Mutational analysis of a minibinder designed against an archaeal target

The target was an NADH:ubiquinone oxidoreductase 30kDa subunit domain-containing protein from Archaea.

Target sequence: METGKLIQQLGKHKGTSNSSALRSNVGCISVTPEASPAFFTALKEDFAFDHCSLISAVDNQSGFELVYHFSIVGESGQMLEVHVDLPRDTPTIDSITHLWGGADWHEREAYDLMGIYFIGHPDLKRVLLPDGFAGHPLRKDYVYEIHEEEW

Starting binder sequence: NHLSDFAPIRVFSGLAMMIKFGPSEKMEEVYSREASYLSDEEKERHRDLLYKIFPEKKEEINSLLKRVFQ

This is the structural model for those sequences.
């Protein structure tokens, strides 16, 4: 399916916005956290995206943004970016590990560093920081002074 | 426009993985390109956080950062 037709079809899904073709083989779309479980299920089952290569997070101070990177095996280079904005006070979203096992580490990474919670993840624990480490240090409001009080 | 706004988390994760599990030339190459999107302030914050997390690996951290942040 051509990228333009793909994003047009995906844009019919409830809770989507900002669909566009970034490149000839890369689509881009946003979805709300509330619509995301049904959207991701459709992406896997109806559009045959079978690989999640990366989940990235950024703290934009008013909240957080997630970007999911998906691809279709057997389609020459067809990729999709899915953007989700999360509110800062409740940065939660349903896990996609039941659809793509490769998302496991990426979700743990975002939890560990940014404190984004993935509902239904089978073992949502720190992957990079020590178990006893306080807080989520890549958040822009993270205060080193609290963690330096041992002096 | 670009996903360069996500570079700080990806670079930190890559550095931490290399300190914790061992570096490779391929990982250093990938994250050196990503590190070009980080400000000097972000690089200093990453260094200081790595020192706090891996206090016994300061020399290894310094050596890795010299290779990746150049």
């Amino acid at each position: 399916m051509e990228t333009g037709k793909l994003i047009q079809q995906l844009g019919k899904h409830k809770g989507t916005s900002n669909s566009s073709a970034l490149r000839s083989n890369v689509g881009c779309i946003s979805v709300t956290p509330e619509a995301s479980p049904a959207f991701f299920t459709a992406l896997k089952e109806d559009f045959a995206f079978d690989h999640c290569s990366l989940i990235s997070a950024v703290d934009n101070q008013s909240g957080f943004e997630l970007v999911y990177h998906f691809s279709i095996v057997g389609e020459s280079g067809q990729m999709l970016e899915v953007h989700v904005d999360l509110p800062r006070d409740t940065p939660t979203i349903d896990s996609i590990t039941h659809l793509w096992g490769g998302a496991d580490w990426h979700e743990r990474e975002a939890y560990d560093l940014m404190g984004i919670y993935f509902i239904g993840h089978p073992d949502l624990k720190r992957v990079l920081l020590p178990d006893g480490f306080a807080g989520h240090p890549l958040r822009k409001d993270y205060v080193y002074e609290i963690h330096e009080e041992e002096w | 426009n670009h996903l360069s706004d996500f570079a700080p988390i990806r670079v930190f994760s890559g550095l931490a993985m290399m300190i914790k599990f061992g570096p490779s030339e391929k990982m250093e190459e990938v994250y050196s390109r990503e590190a070009s999107y980080l400000s000097d302030e972000e690089k200093e914050r990453h260094r200081d956080l790595l020192y706090k997390i891996f206090p016994e690996k300061k020399e290894e951290i310094n050596s890795l950062l010299k290779r990746v942040f150049q």

All structures and binding effects described here, however plausible, were predicted by computation and not measured.

In round 1, variant A16L, modelled against the target, showed a gain in affinity over the starting design. In binder helix 1, Ala16 had touched the target's Leu128, whereas Leu16 reached both Leu128 and Leu129. The longer side chain probably covered this hydrophobic stretch of loop more fully. Elsewhere, binder Leu49 gained contact with target Tyr142 and Tyr144, and binder Lys52 with Tyr142, while binder Met17 left target Trp105. The variant became the reference, the design on which further mutations were made and against which they were compared.

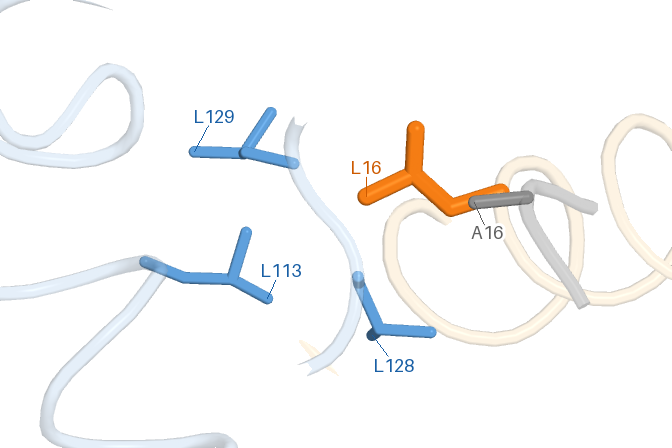
A16L with target Leu113, Leu128 and Leu129, showing the old side chain in gray, the new one in orange and target residues in blue. These views use one predicted model apiece and draw its polar contacts as dashes; some don't hold up in repeat predictions, and the text doesn't count them.

In round 2, the F6S mutation did essentially nothing to predicted binding. Phe6, in binder helix 1, had lain across the target's strand residues Ser56, Ala57, Val58, Glu65 and Val67, and serine only grazed the first three. New contacts from binder His2 to target His83 and from binder Asp5 to target Val58 may have compensated, or the ring may have contributed less than its footprint suggested. The reference was kept.

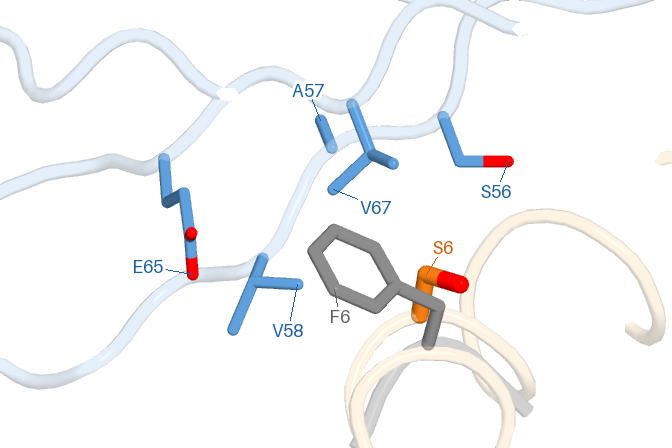
F6S with target Ser56, Ala57, Val58, Glu65 and Val67.

For predicted binding, F12W in round 3 was highly detrimental. Phe12 of binder helix 1 had rested against the target's Leu113 and Leu138, but with tryptophan the complex could not be modelled reliably. The site may be closely fitted to a phenyl ring, although there were no dependable new contacts to confirm this.

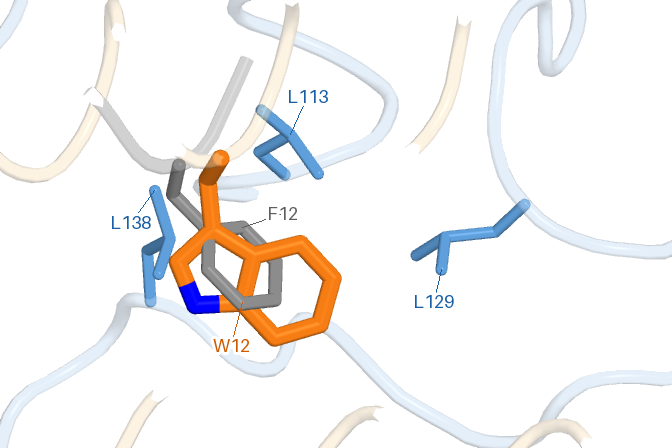
F12W with target Leu113, Leu129 and Leu138.

The F12Y variant of round 4 was predicted to engage the target far less strongly than the reference did. No trustworthy arrangement emerged to compare with the original packing on target Leu113 and Leu138. Tyrosine adds only a hydroxyl group, which would plausibly be costly to bury between leucines that offer it no side-chain hydrogen bond.

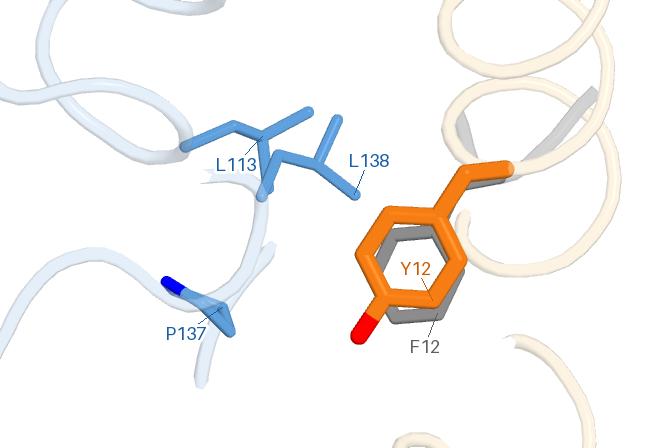
F12Y with target Leu113, Pro137 and Leu138.

Variant F12I, assessed in round 5, gave a large loss in computed affinity. Isoleucine kept the contact with target Leu138 but not that with Leu113. Binder Arg45 also lost its hydrogen bond to the backbone of target Arg139, and both it and binder Asp48 came away from target Tyr144. Hydrophobicity alone thus seemed insufficient at position 12, where the flat ring bridged both leucines.

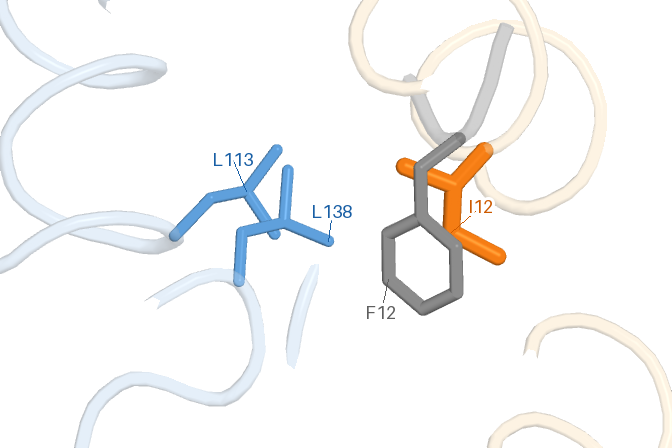
F12I with target Leu113 and Leu138.

In round 6, the predicted effect of I53L was to reduce binding sharply. Ile53, in binder helix 3, had nestled against the target's loop residues Leu129, Pro130 and Phe133, and leucine missed Pro130. Binder Lys20, Arg45 and Lys52 also lost contacts, although binder Asn1 gained a hydrogen bond to target Glu65. Since leucine and isoleucine are isomers, the position of the side-chain branch probably mattered. Ile53 was retained.

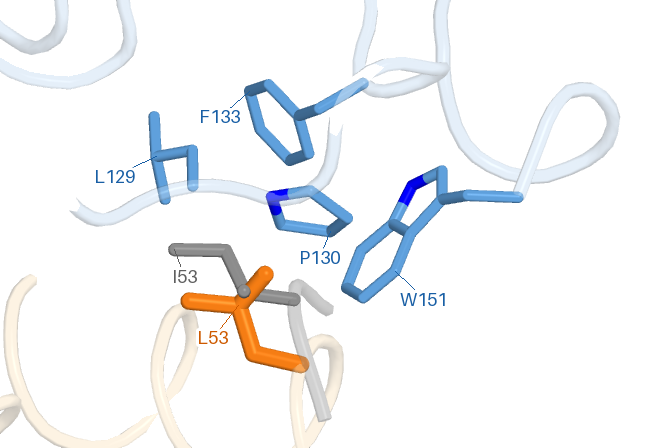
I53L with target Leu129, Pro130, Phe133 and Trp151.

As far as modelled binding went, R47S in round 7 was neutral. Arg47 of binder helix 3 had only brushed the target's Glu150, and serine made no lasting contact. Binder Lys52 lost its packing against target Tyr142 without evident cost. Despite their opposite charges, the arginine and glutamate apparently contributed little as a pair, and the reference stood.

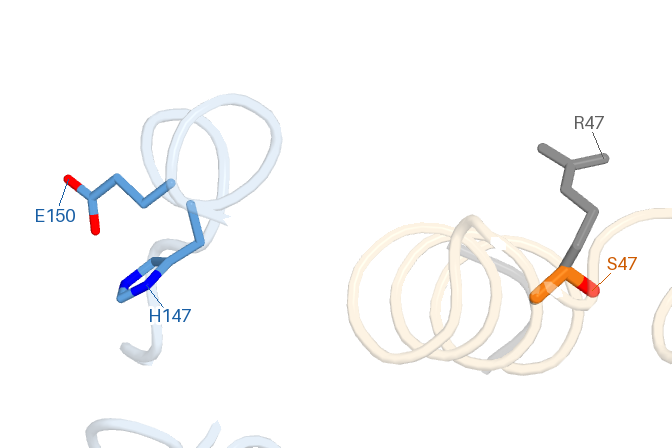
R47S with target His147 and Glu150.

The F6I variant of round 8 was expected to bind about as strongly as the reference. Of the target strand surface covered by phenylalanine, isoleucine retained Ser56 and Val67. Binder His2 and Arg10 gained packing on target His83 and Leu54, respectively, while binder Ile9 left target Leu113 and binder Arg45 left target Tyr144. An aromatic ring appeared dispensable here, but the mutation offered no advantage and was not kept.

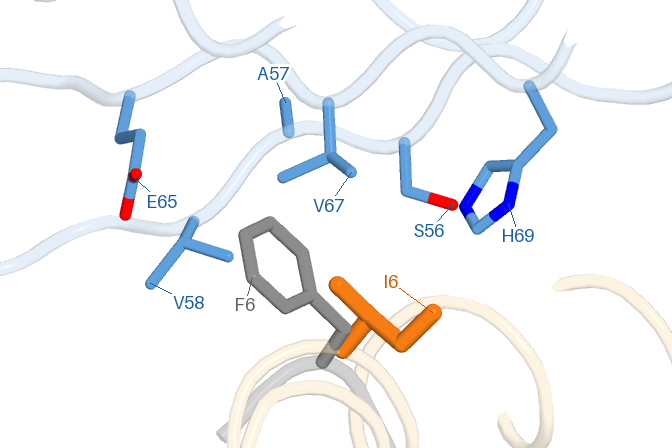
F6I with target Ser56, Ala57, Val58, Glu65, Val67 and His69.

Variant R47G, in round 9, showed no appreciable change in predicted affinity. The glancing contact with target Glu150 disappeared, and binder Asp48 gained a hydrogen bond to target Tyr144. Glycine has no side chain and tends to destabilize helices, so its tolerance suggested that this reference demanded little of position 47.

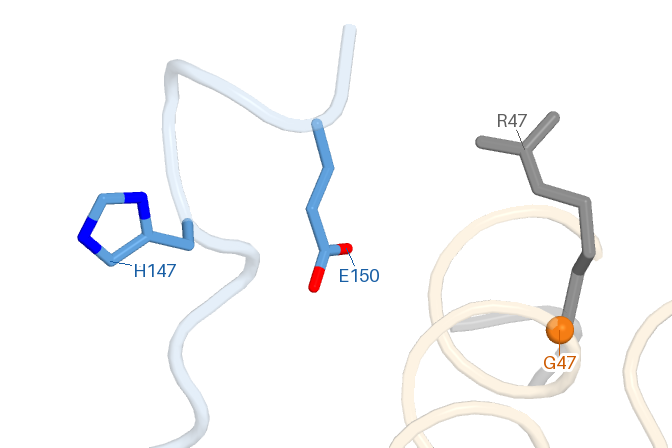
R47G with target His147 and Glu150.

In round 10, R45P greatly reduced computed binding relative to the reference. Arg45, in binder helix 3, had donated hydrogen bonds to the backbone of target Pro137, Arg139 and Tyr142 while lying against Tyr144. The proline variant could not be placed on the target with confidence. Proline cannot supply those bonds and also distorts helices, and either effect could have been responsible.

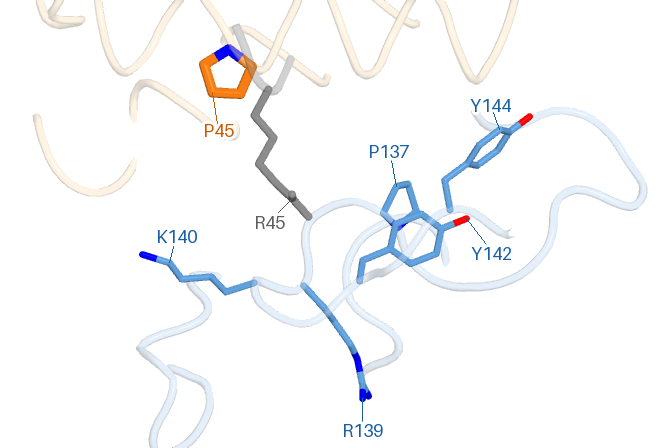
R45P with target Pro137, Arg139, Lys140, Tyr142 and Tyr144.

With respect to predicted binding, F6L in round 11 was neutral. In place of the broad packing of phenylalanine, leucine made only light contact with target Ser56, Val58, Val67 and His69. Binder His2 gained a hydrogen bond to target Glu81, and binder Ile9 exchanged target Leu113 for Val58. Close packing at position 6 again seemed optional, and the reference was unchanged.

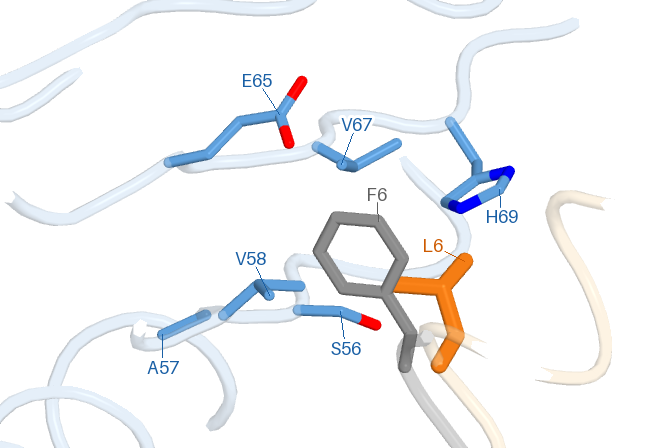
F6L with target Ser56, Ala57, Val58, Glu65, Val67 and His69.

In round 12, the R47T variant was computed to engage the target about as strongly as the reference did. Threonine gave up the faint contact with target Glu150 and formed no stable replacement. As with serine and glycine, there was apparently little to lose, and the mutation was not carried forward.

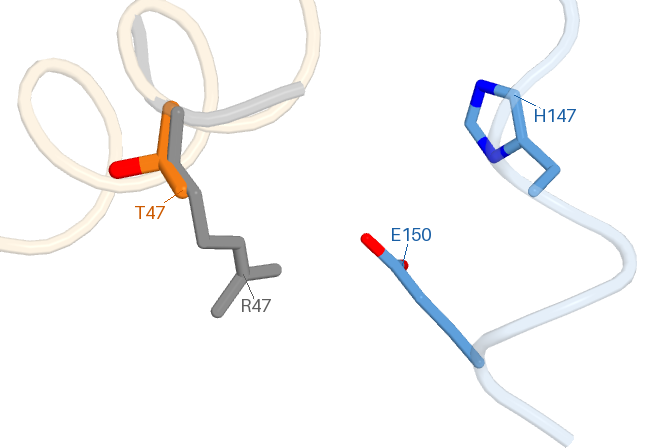
R47T with target His147 and Glu150.

Variant F12H, in round 13, showed a large loss in predicted affinity. The packing against target Leu113 and Leu138 gave way to an uncertain binding mode. Histidine is flat and aromatic but smaller and more polar than phenylalanine. Together with the tryptophan, tyrosine and isoleucine variants, this suggested that the site required both the shape and the nonpolar character of a phenyl ring.

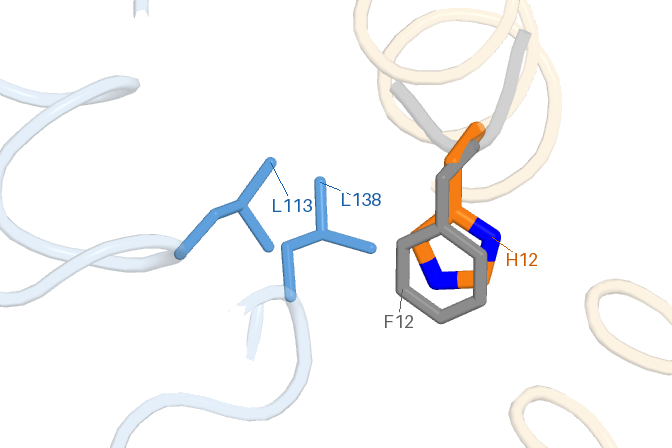
F12H with target Leu113 and Leu138.

In round 14, the modelled effect of R10Y was to reduce binding. In the reference, Arg10 of binder helix 1 had lightly touched target Leu54 and Ser56. Tyrosine settled against Leu54, while binder Arg45 lost its packing on target Tyr144. The local contacts did not readily explain the loss, and arginine was retained.

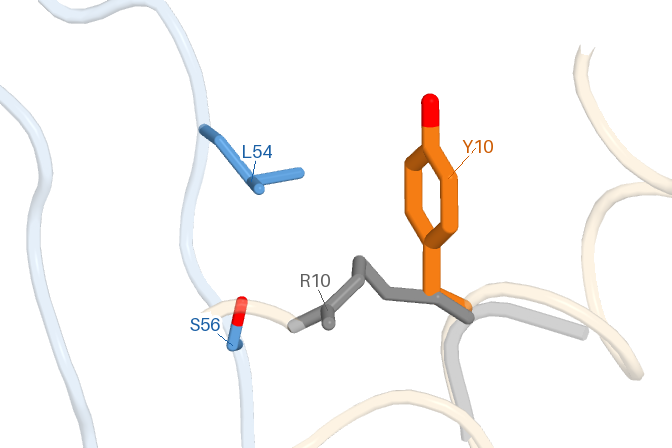
R10Y with target Leu54 and Ser56.

For predicted binding, K20R in round 15 was neutral. Lys20 of binder helix 1 had formed a hydrogen bond with the backbone of target Val127, and arginine bonded to that of Leu128 instead. Binder His2 also gained a hydrogen bond to target Glu81. Either long, positively charged donor seemed to suit this loop, and the reference kept its lysine.

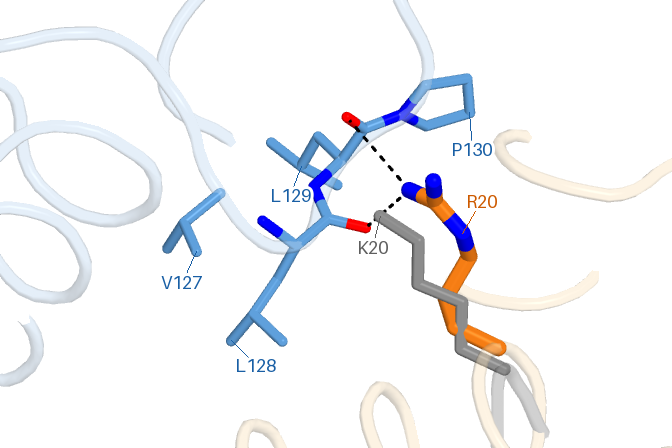
K20R with target Val127, Leu128, Leu129 and Pro130.

The F6D variant of round 16 was expected to bind less strongly than the reference. Aspartate touched target Ser56 and formed a hydrogen bond with it, but gave up the rest of the strand surface that phenylalanine had covered. Because serine had been tolerated, lost bulk was an unlikely explanation on its own. More probably, a negative charge was unfavorable beside the target's valines and Glu65.

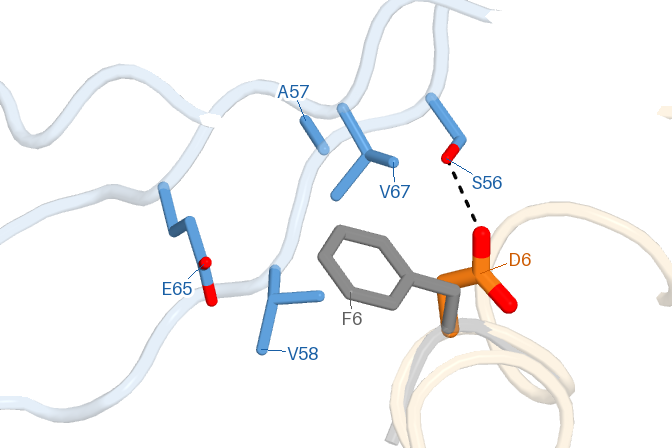
F6D with target Ser56, Ala57, Val58, Glu65 and Val67.

Variant E44K, in round 17, gave a gain in computed affinity. Glu44 of binder helix 3 had made no persistent contact, whereas lysine formed a salt bridge with target Glu150 and lay against Trp151. Binder Lys43 also reached Trp151, and binder Arg47 gained hydrogen bonds to the backbone of target His147 and Glu149. The charge reversal probably drew the target's acidic tail toward the helix. This variant became the reference.

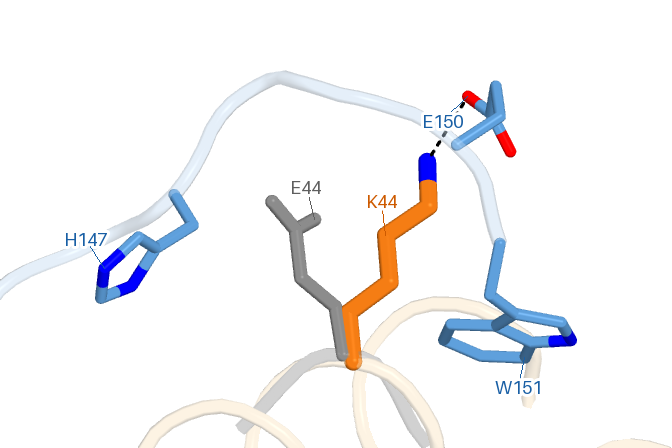
E44K with target His147, Glu150 and Trp151.

In round 18, I9F greatly improved predicted binding. Ile9 of binder helix 1 had contacted target Ala57, Leu113, Met114 and Leu138. Phenylalanine lost Met114 but added Ser56, Glu109 and Ala110, probably filling the space between the target's strand and helix more completely. Binder Leu3 also gained packing on target His69 and Glu81, and binder Phe6 on target Leu66. The mutation was kept.

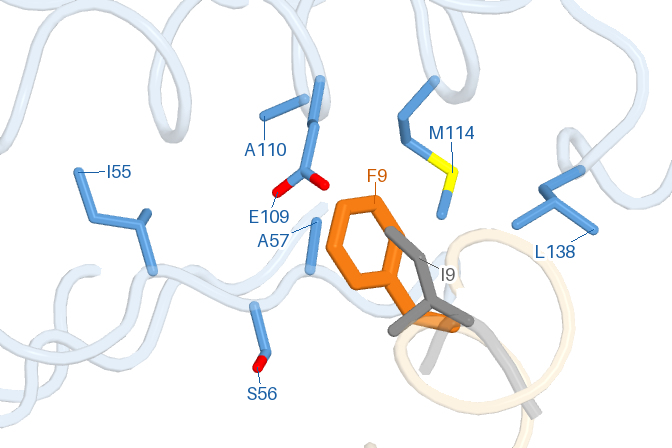
I9F with target Ile55, Ser56, Ala57, Glu109, Ala110, Met114 and Leu138.

The best design combined A16L, E44K and I9F. It was predicted to bind far better than the starting design, and its interface was modelled with confidence.

Final binder sequence: NHLSDFAPFRVFSGLLMMIKFGPSEKMEEVYSREASYLSDEEKKRHRDLLYKIFPEKKEEINSLLKRVFQ

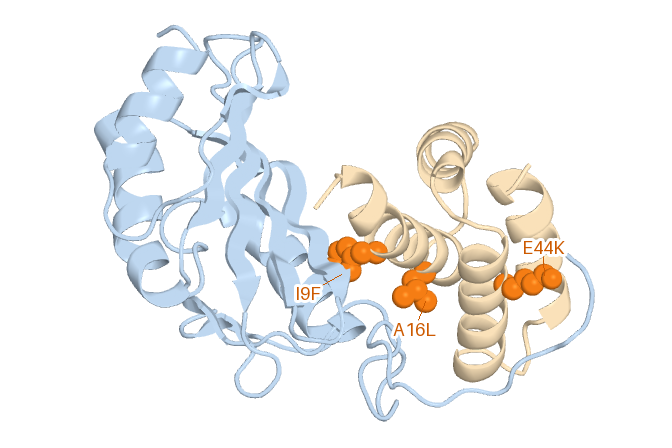
The final complex, with the target in pale blue, the binder in pale orange and the side chains that differ from the start as orange spheres.

Overall, the predictions favored a nonpolar face on binder helix 1, with phenylalanine at position 9 between the target's strand and helix, phenylalanine at 12 against target Leu113 and Leu138, and leucine at 16 against target Leu128 and Leu129. On helix 3, they favored lysine at 44 beside the acidic tail, arginine at 45 bonding to the target's loop backbone, and isoleucine at 53 against target Pro130 and its neighbors. Position 20 accepted lysine or arginine, and positions 6 and 47 tolerated several uncharged replacements, although 47 was varied only before it gained its backbone hydrogen bonds. The predictions disfavored every tested replacement of Phe12, a negative charge at 6 or 44, tyrosine at 10, proline at 45 and leucine at 53.